A phenylalanine on a surface loop marked this site, flanked by a β-sheet rich in aromatic side chains. The target was a DUF1905 domain-containing protein from Pseudomonadota, possibly a single domain of it, and the binder was a nanobody. All structures and binding changes here were computational predictions, not observations.

Target sequence: MRASIASSGTQSVYRFRAKLWRWSAGKTAWYFITLPAKVSREVRLVDAGPRRTGFGSLRVEVTLGSSTWQTSIFPSAPLKAYLLPVKAQVRKKEGLLEGRQMNVQLVVRRGG

Starting nanobody: QVQLQESGGGLEQAGDSLRLSCAASGLTGLGIAEGWFRQAPGKEREFVAYIDVIRDSTYYTNSVKGRFTISRDNAKNTVYLQMNSLKPEDTAVYYCARHEYIIGGDDDYAYDYWGQGTQVTVSS

The two are predicted to dock like this:
């Protein structure tokens, strides 16, 4: 398997508010938040490596309400920002709906 | 298990055109990006073009803008790279790649899946 999973050796912690939005792929809907522009720029500095090895996803730990989990964030060039998927398990547990403002804590680890 | 198979590489003259195809099978996650990278002899692999599936947008490295076009056929799970006005500098092994997001139990993760590569050689 040829997968690149980046991990940071130095923690960077971000806290921000963001809204949930919905996108459909085939038979199911997917839900994302867009990291604020300032946070996305700071996260991009943490991910300073060349893009020759892959698409630029970063491993993160996310806390929303009482839920904490490991996932990846993805760069989106048209939004000049990172996207964070929010899976159904978390949305159900935390009562999250499209358009709802939420407090997000995101931990990014730098390679080291 | 995801498998990507490139085809369409070959030997071309400068100024010619070539179309690469990448067929995907065994898809199990959310495909969020699909694209092409290339590696010339003695050089690092570099980004060429990709489709951001969520935003339905295409992106190109500067050296191929206006000459290469990426497209996809969703019914065939196939991504194409149309390469026009080829230059000797385009000589490389071309890899298709697919970025998938996979929901796990306790962990979610993203993978970059790669094809085996197809050689494109452009002579002057």
């Amino acid at each position: 398997m040829r997968a690149s999973i980046a991990s940071s050796g130095t923690q960077s912690v971000y806290r921000f508010r963001a809204k949930l939005w919905r996108w459909s792929a085939g038979k199911t809907a997917w839900y994302f938040i867009t990291l604020p522009a300032k946070v996305s720029r700071e996260v991009r500095l943490v991910d300073a490596g060349p893009r020759r090895t892959g698409f630029g996803s970063l491993r993160v730990e996310v806390t929303l309400g009482s839920s904490t989990w490991q996932t990846s964030i993805f760069p989106s060039a048209p939004l000049k920002a990172y996207l964070l998927p929010v899976k159904a398990q978390v949305r159900k547990k935390e009562g999250l709906l499209e358009g709802r403002q939420m407090n997000v804590q995101l931990v990014v680890r730098r390679g080291g | 298990q995801v498998q990507l198979q490139e085809s369409g590489g070959g030997l071309e003259q400068a100024g010619d055109s070539l179309r690469l195809s990448c067929a995907a099978s065994g898809l199990t996650g959310l495909g969020i990006a699909e694209g092409w990278f290339r590696q010339a002899p003695g050089k690092e692999r570099e980004f060429v073009a990709y489709i951001d599936v969520i935003r339905d947008s295409t992106y190109y490295t500067n050296s191929v803008k206006g000459r290469f076009t990426i497209s996809r056929d969703n019914a065939k799970n196939t991504v194409y790279l149309q390469m026009n006005s080829l230059k000797p500098e385009d000589t490389a092994v071309y890899y298709c790649a697919r970025h998938e997001y996979i929901i796990g139990g306790d962990d979610d993760y993203a993978y970059d899946y790669w094809g085996q590569g197809t050689q494109v050689t452009v002579s002057s």

Numbering runs sequentially along each chain rather than following an antibody scheme. The loop phenylalanine, target Phe55, lay against the nanobody's framework and all three binding loops, CDR1 to CDR3. Every mutation was made in the binder's current lead, initially the starting design.

## Variant 1: positions 59, 101 and 107

For this binder, mutating tyrosine 59 to arginine, tyrosine 101 to arginine and aspartate 107 to serine was predicted to hinder binding severely. Binder Tyr59 had touched target Ala77, binder Tyr101 had rested on target Trp30, Phe74 and Pro85, and binder Asp107 had formed a salt bridge with target Arg59. No reliable complex emerged, and no single mutation could be blamed.

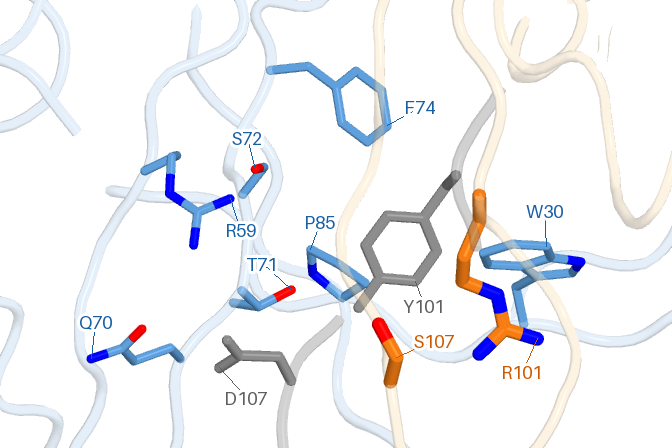
Tyrosine 101 to arginine and aspartate 107 to serine near target Trp30, Arg59 and Phe74, with old side chains gray, new ones orange and target residues blue. Each close-up shows one of several predicted models, with close polar atoms joined by dashes; the text follows the consensus of the predictions, so the two can differ.

## Variant 2: position 101

Applied to the current lead, tyrosine 101 to leucine was computed to be binding-neutral. This CDR3 residue kept target Trp30 and Pro85, exchanged Phe74 for Phe32 and lost its hydrogen bond to Thr71. Nonpolar bulk apparently sufficed on this patch, but the lead was unchanged.

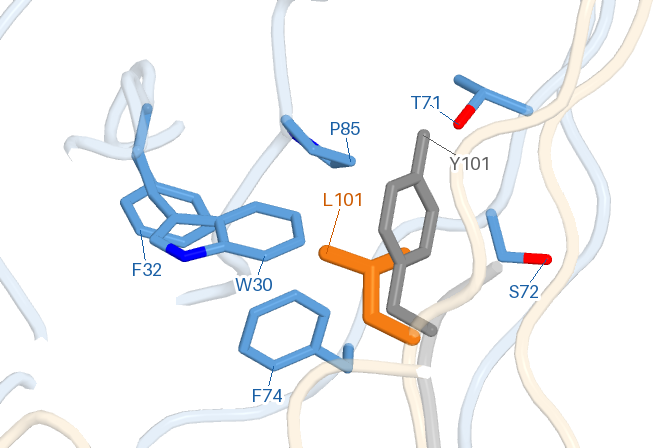
Tyrosine 101 to leucine beside target Trp30, Phe32, Phe74 and Pro85.

## Variant 3: position 59

In this binder, tyrosine 59 to phenylalanine did not appreciably alter predicted binding and was not kept. The CDR2 ring still met target Ala77 and added Pro78, suggesting that its hydroxyl had contributed little.

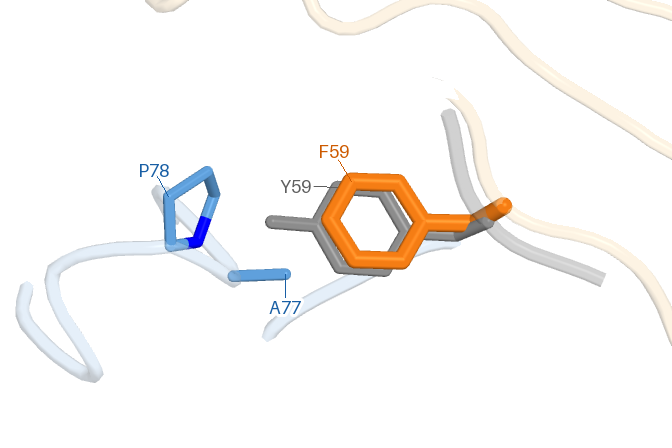
Tyrosine 59 to phenylalanine beside target Ala77 and Pro78.

## Variant 4: positions 35, 97 and 110

Predicted affinity for the variant with glycine 35 to aspartate, alanine 97 to glycine and alanine 110 to proline went down sharply. Binder Ala97 had lain against target Phe55, which binder Gly35 grazed, while binder Ala110 skimmed target Ser57, Ser72 and Phe74. The variant could not be placed with confidence. Charge beside the phenylalanine, lost packing or a constrained CDR3 backbone might each have contributed.

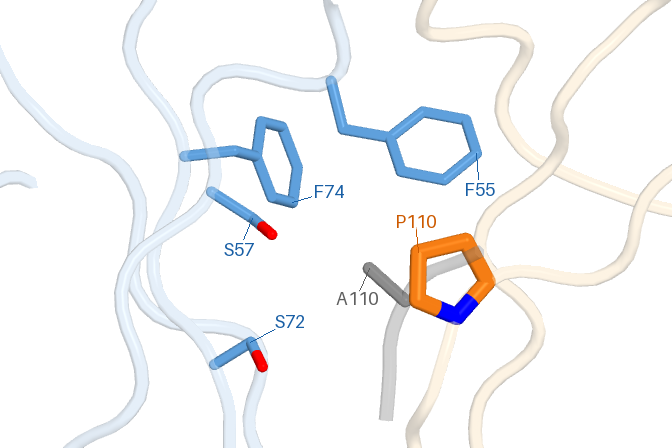
Alanine 110 to proline near target Phe55, Ser57, Ser72 and Phe74.

## Variant 5: position 109

All told, the tyrosine 109 to leucine variant was expected to bind no differently and was set aside. The CDR3 tyrosine had only brushed target Arg59 and Ser72. Leucine sat more closely against Arg59, but binder His99 lost target Phe74, possibly offsetting the gain.

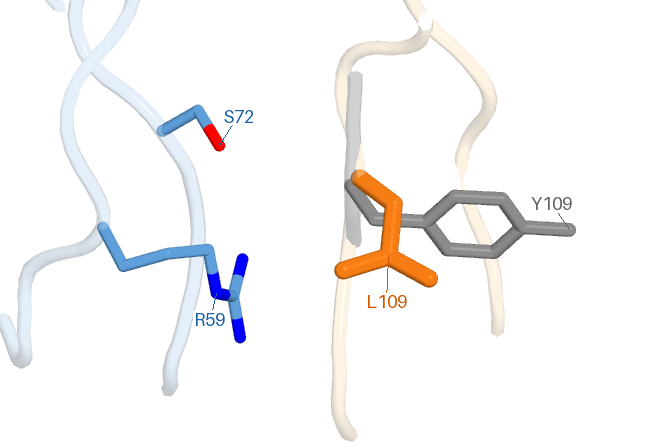
Tyrosine 109 to leucine beside target Arg59 and Ser72.

## Variant 6: position 103

For this binder, isoleucine 103 to glutamate was predicted to help binding, and it became the current lead. Both side chains lay against target Trp30 and Lys87. Glutamate plausibly preserved that packing through its methylene groups while bringing negative charge near the lysine, although no salt bridge was modelled for it.

Nearby in CDR3, binder Asp106 and Asp107 gained hydrogen bonds to target Lys87 and Gln70, respectively. Others were lost, including the one from binder Tyr101 to target Thr71.

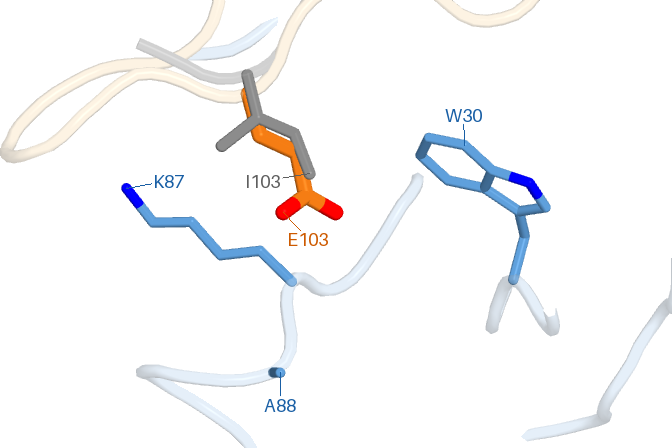
Isoleucine 103 to glutamate beside target Trp30, Lys87 and Ala88.

## Variant 7: position 55

Applied to the current lead, arginine 55 to leucine was binding-neutral in the prediction and was not adopted. Either side chain at this CDR2 position covered target Pro78 and Leu79. That nonpolar pair seemed to need a hydrocarbon surface and to make little use of the charge.

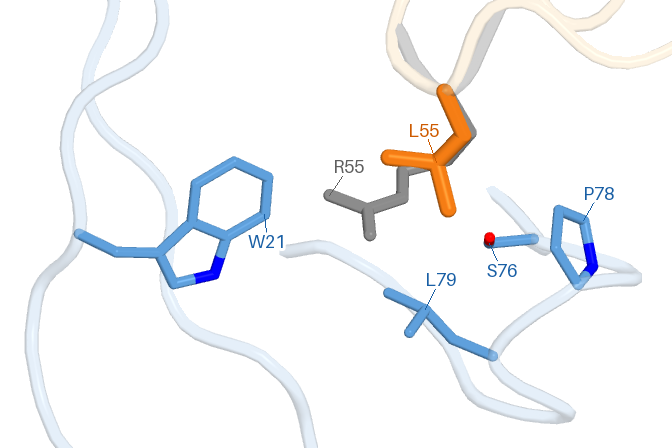
Arginine 55 to leucine beside target Pro78 and Leu79.

## Variant 8: position 98

In this binder, arginine 98 to leucine boosted predicted binding and was carried forward. The residue, at the base of CDR3, made only glancing contact with target Phe55 before and after, so its own contacts did not explain the gain. An indirect effect on the loop was possible, since binder Gly105 moved its backbone hydrogen bond from target Lys87 to Gln89 and binder Asp108 gained a bond to target Thr71.

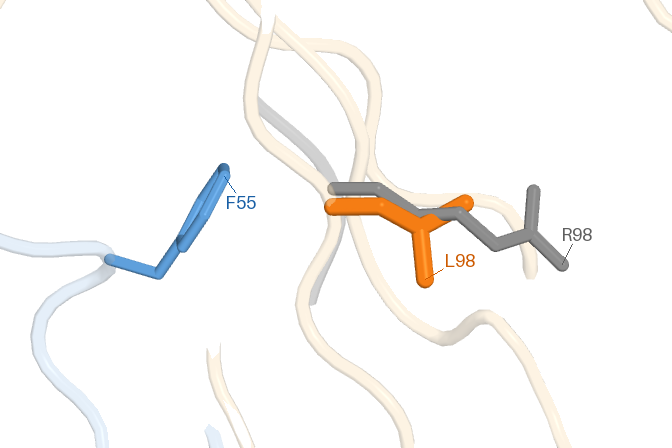
Arginine 98 to leucine near target Phe55.

## Variant 9: position 30

Predicted affinity for the leucine 30 to proline variant went down, so the lead stood. The CDR1 leucine had spanned target Trp23 and Trp30, whereas proline touched Trp23 and Thr28. Other binder residues moved onto Trp30, but binder Glu103 lost it, and CDR3 bonds to target Gln70 and Gln89 disappeared. The shorter, rigid proline probably fitted the tryptophan pair less well.

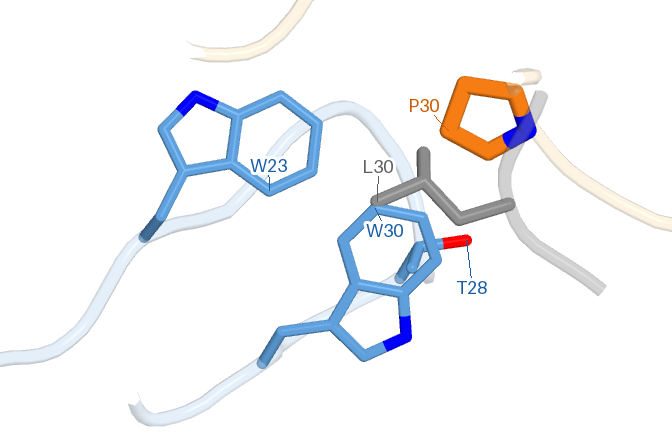
Leucine 30 to proline near target Trp23, Thr28 and Trp30, with the old binder laid onto the new pose.

## Variant 10: position 103

All told, the glutamate 103 to tyrosine variant was predicted to bind more weakly and was dropped. Tyrosine retained target Trp30 and Lys87 and added Pro85, but binder His99 and Tyr101 both came away from target Phe74. The ring may have displaced its neighbours, and it removed the negative charge near the lysine.

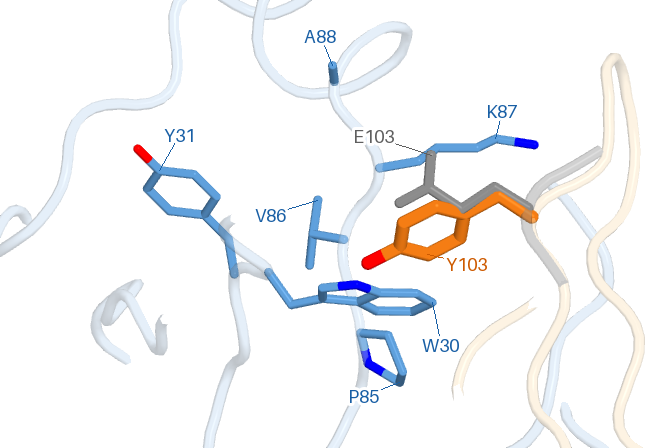
Glutamate 103 to tyrosine beside target Trp30, Pro85 and Lys87.

## Variant 11: positions 97, 105 and 108

For this binder, alanine 97 to tyrosine, glycine 105 to phenylalanine and aspartate 108 to tyrosine were together predicted to hinder binding greatly. Binder Asp108 had formed a salt bridge with target Lys87 and hydrogen bonds with target Arg59, Trp69, Gln70 and Thr71. Binder Ala97 had met target Phe55, and binder Gly105 had bonded to target Gln89. No dependable structure resulted. Crowding and loss of the aspartate's network were both plausible causes, but the mutations could not be separated.

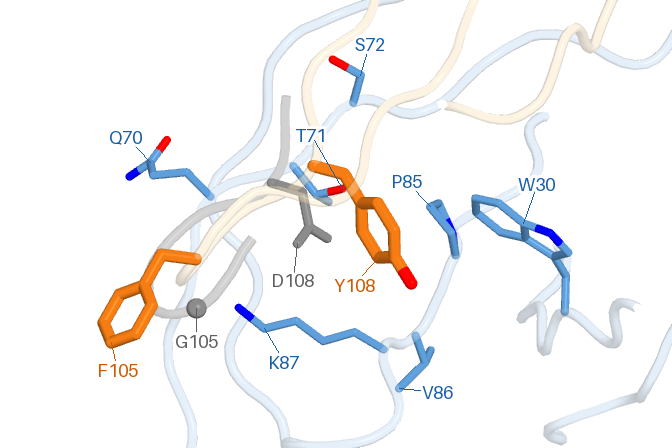
Aspartate 108 to tyrosine and glycine 105 to phenylalanine near target Gln70, Thr71 and Lys87.

## Variant 12: position 101

Applied to the current lead, tyrosine 101 to phenylalanine was modelled as binding-neutral, and tyrosine stayed. Both rings covered target Trp30, Phe74 and Pro85. With the bond to target Thr71 already gone, the hydroxyl appeared dispensable, consistent with the earlier tolerance of leucine.

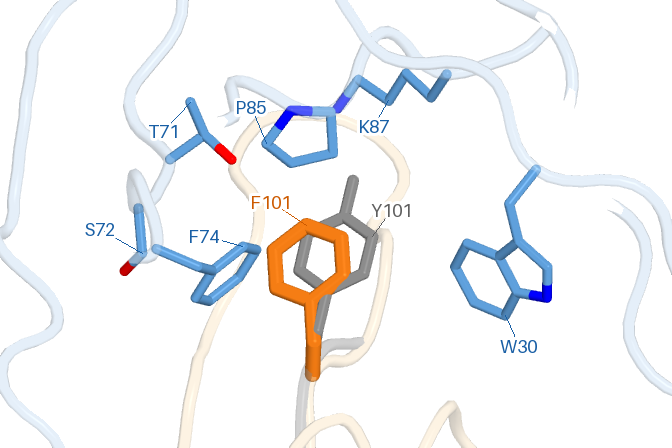
Tyrosine 101 to phenylalanine beside target Trp30, Phe74 and Pro85.

## Variant 13: positions 103, 105 and 107

In this binder, glutamate 103 to arginine, glycine 105 to alanine and aspartate 107 to leucine steeply reduced predicted binding. Arginine kept target Trp30 but lost Lys87, alanine gave up the backbone bond to target Gln89, and leucine touched target Gln70 without hydrogen bonding to it. A more positive CDR3 probably suited the lysine's surroundings poorly, though no mutation was isolated.

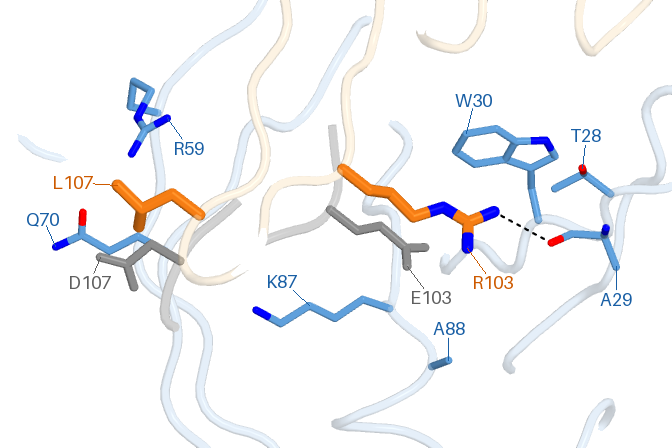
Aspartate 107 to leucine and glutamate 103 to arginine near target Trp30, Gln70 and Lys87.

## Variant 14: position 99

Predicted affinity for the histidine 99 to methionine variant stayed about the same, and histidine was retained. Methionine preserved this CDR3 position's contacts with target Phe55 and Phe74 but lost the hydrogen bond to target Ser57. Filling the space between the rings seemed to matter more than that bond.

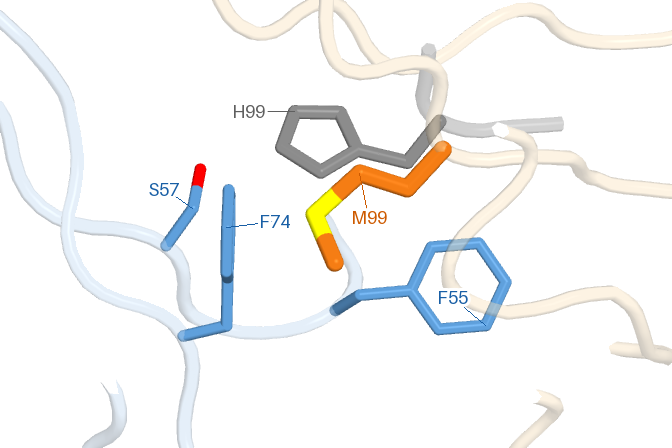
Histidine 99 to methionine beside target Phe55, Ser57 and Phe74.

## Variant 15: positions 34, 55 and 57

All told, the variant with glutamate 34 to tyrosine, arginine 55 to leucine and serine 57 to glycine was predicted to bind more strongly and became the current lead. In CDR2, binder Leu55 reached target Pro78 as well as Leu79, while binder Gly57 largely gave up the serine's contact with Pro78. Binder position 34, in CDR1, only grazed target Phe55 either way. The leucine alone had been neutral in an earlier lead, and the contacts did not reveal which mutation or combination was responsible.

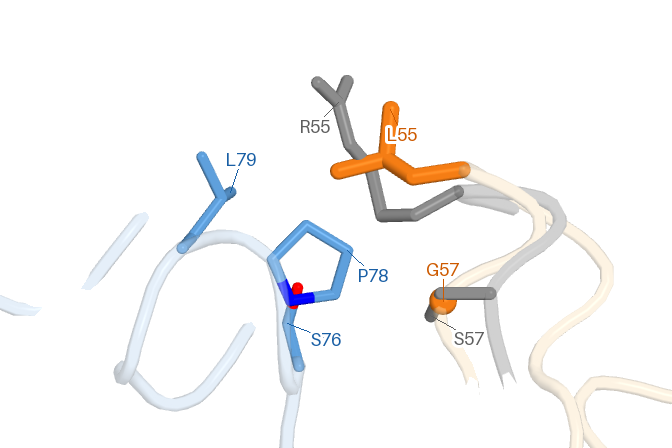
Arginine 55 to leucine and serine 57 to glycine near target Ser76, Pro78 and Leu79.

## Variant 16: position 54

For this binder, isoleucine 54 to valine was predicted to be binding-neutral and was not taken up. Valine kept this CDR2 position's contacts with target Trp21, Trp23, Phe32 and Leu83, and its backbone hydrogen bond to Trp23. The hydrophobic pocket apparently accepted either branched side chain.

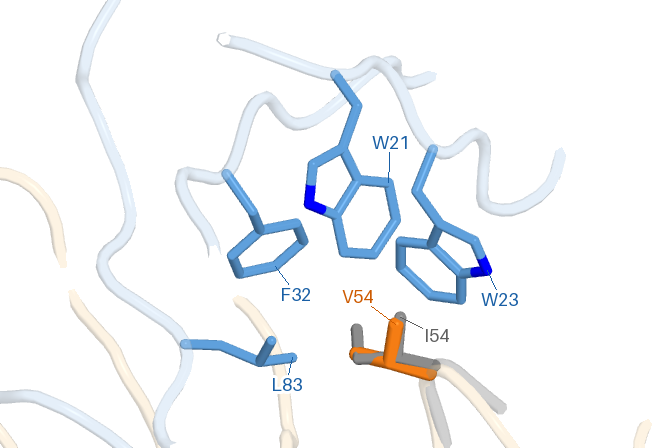
Isoleucine 54 to valine among target Trp21, Trp23, Phe32 and Leu83.

## The resulting design

Variant 15 was the best overall, with a confidently modelled interface and far better predicted binding than the start. It carried glutamate 34 to tyrosine, arginine 55 to leucine, serine 57 to glycine, arginine 98 to leucine and isoleucine 103 to glutamate.

Final nanobody: QVQLQESGGGLEQAGDSLRLSCAASGLTGLGIAYGWFRQAPGKEREFVAYIDVILDGTYYTNSVKGRFTISRDNAKNTVYLQMNSLKPEDTAVYYCALHEYIEGGDDDYAYDYWGQGTQVTVSS

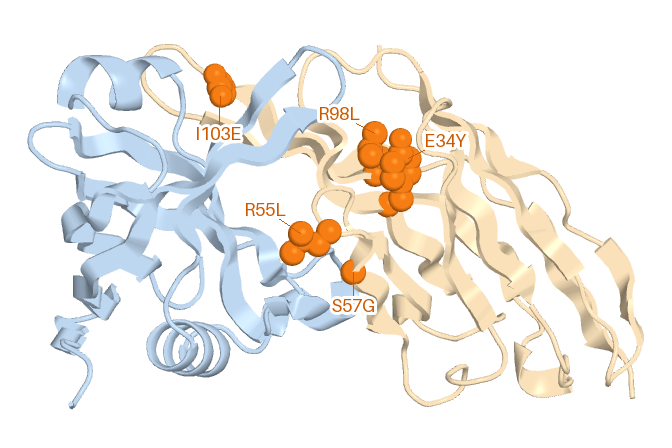
The whole final complex, with the target pale blue, the binder pale orange and side chains that differ from the start as orange spheres.

## What the target wanted

The predictions favored nonpolar cover for the target's aromatic residues. Binder Ala33, Phe37, Tyr50, Ala97 and His99 surrounded target Phe55, with methionine also acceptable at 99. Binder position 54 took isoleucine or valine in the tryptophan-lined pocket, and position 101 took tyrosine, phenylalanine or leucine against target Trp30 and Pro85. Leucine at binder position 30 spanned target Trp23 and Trp30.

Around target Gln70 and Lys87, the predictions favored an acidic CDR3, with Glu103 near the lysine, Asp108 in a salt bridge with it, and Gly104 through Asp107 supplying hydrogen bonds. Leucine was also preferred to arginine at binder position 98, despite little direct contact.

Proline at binder position 30 and tyrosine in place of Glu103 were disfavored individually. The largest predicted losses came from combined mutations that stripped acidic residues from CDR3 or altered the small residues beside target Phe55, making those combinations the clearest ones to avoid.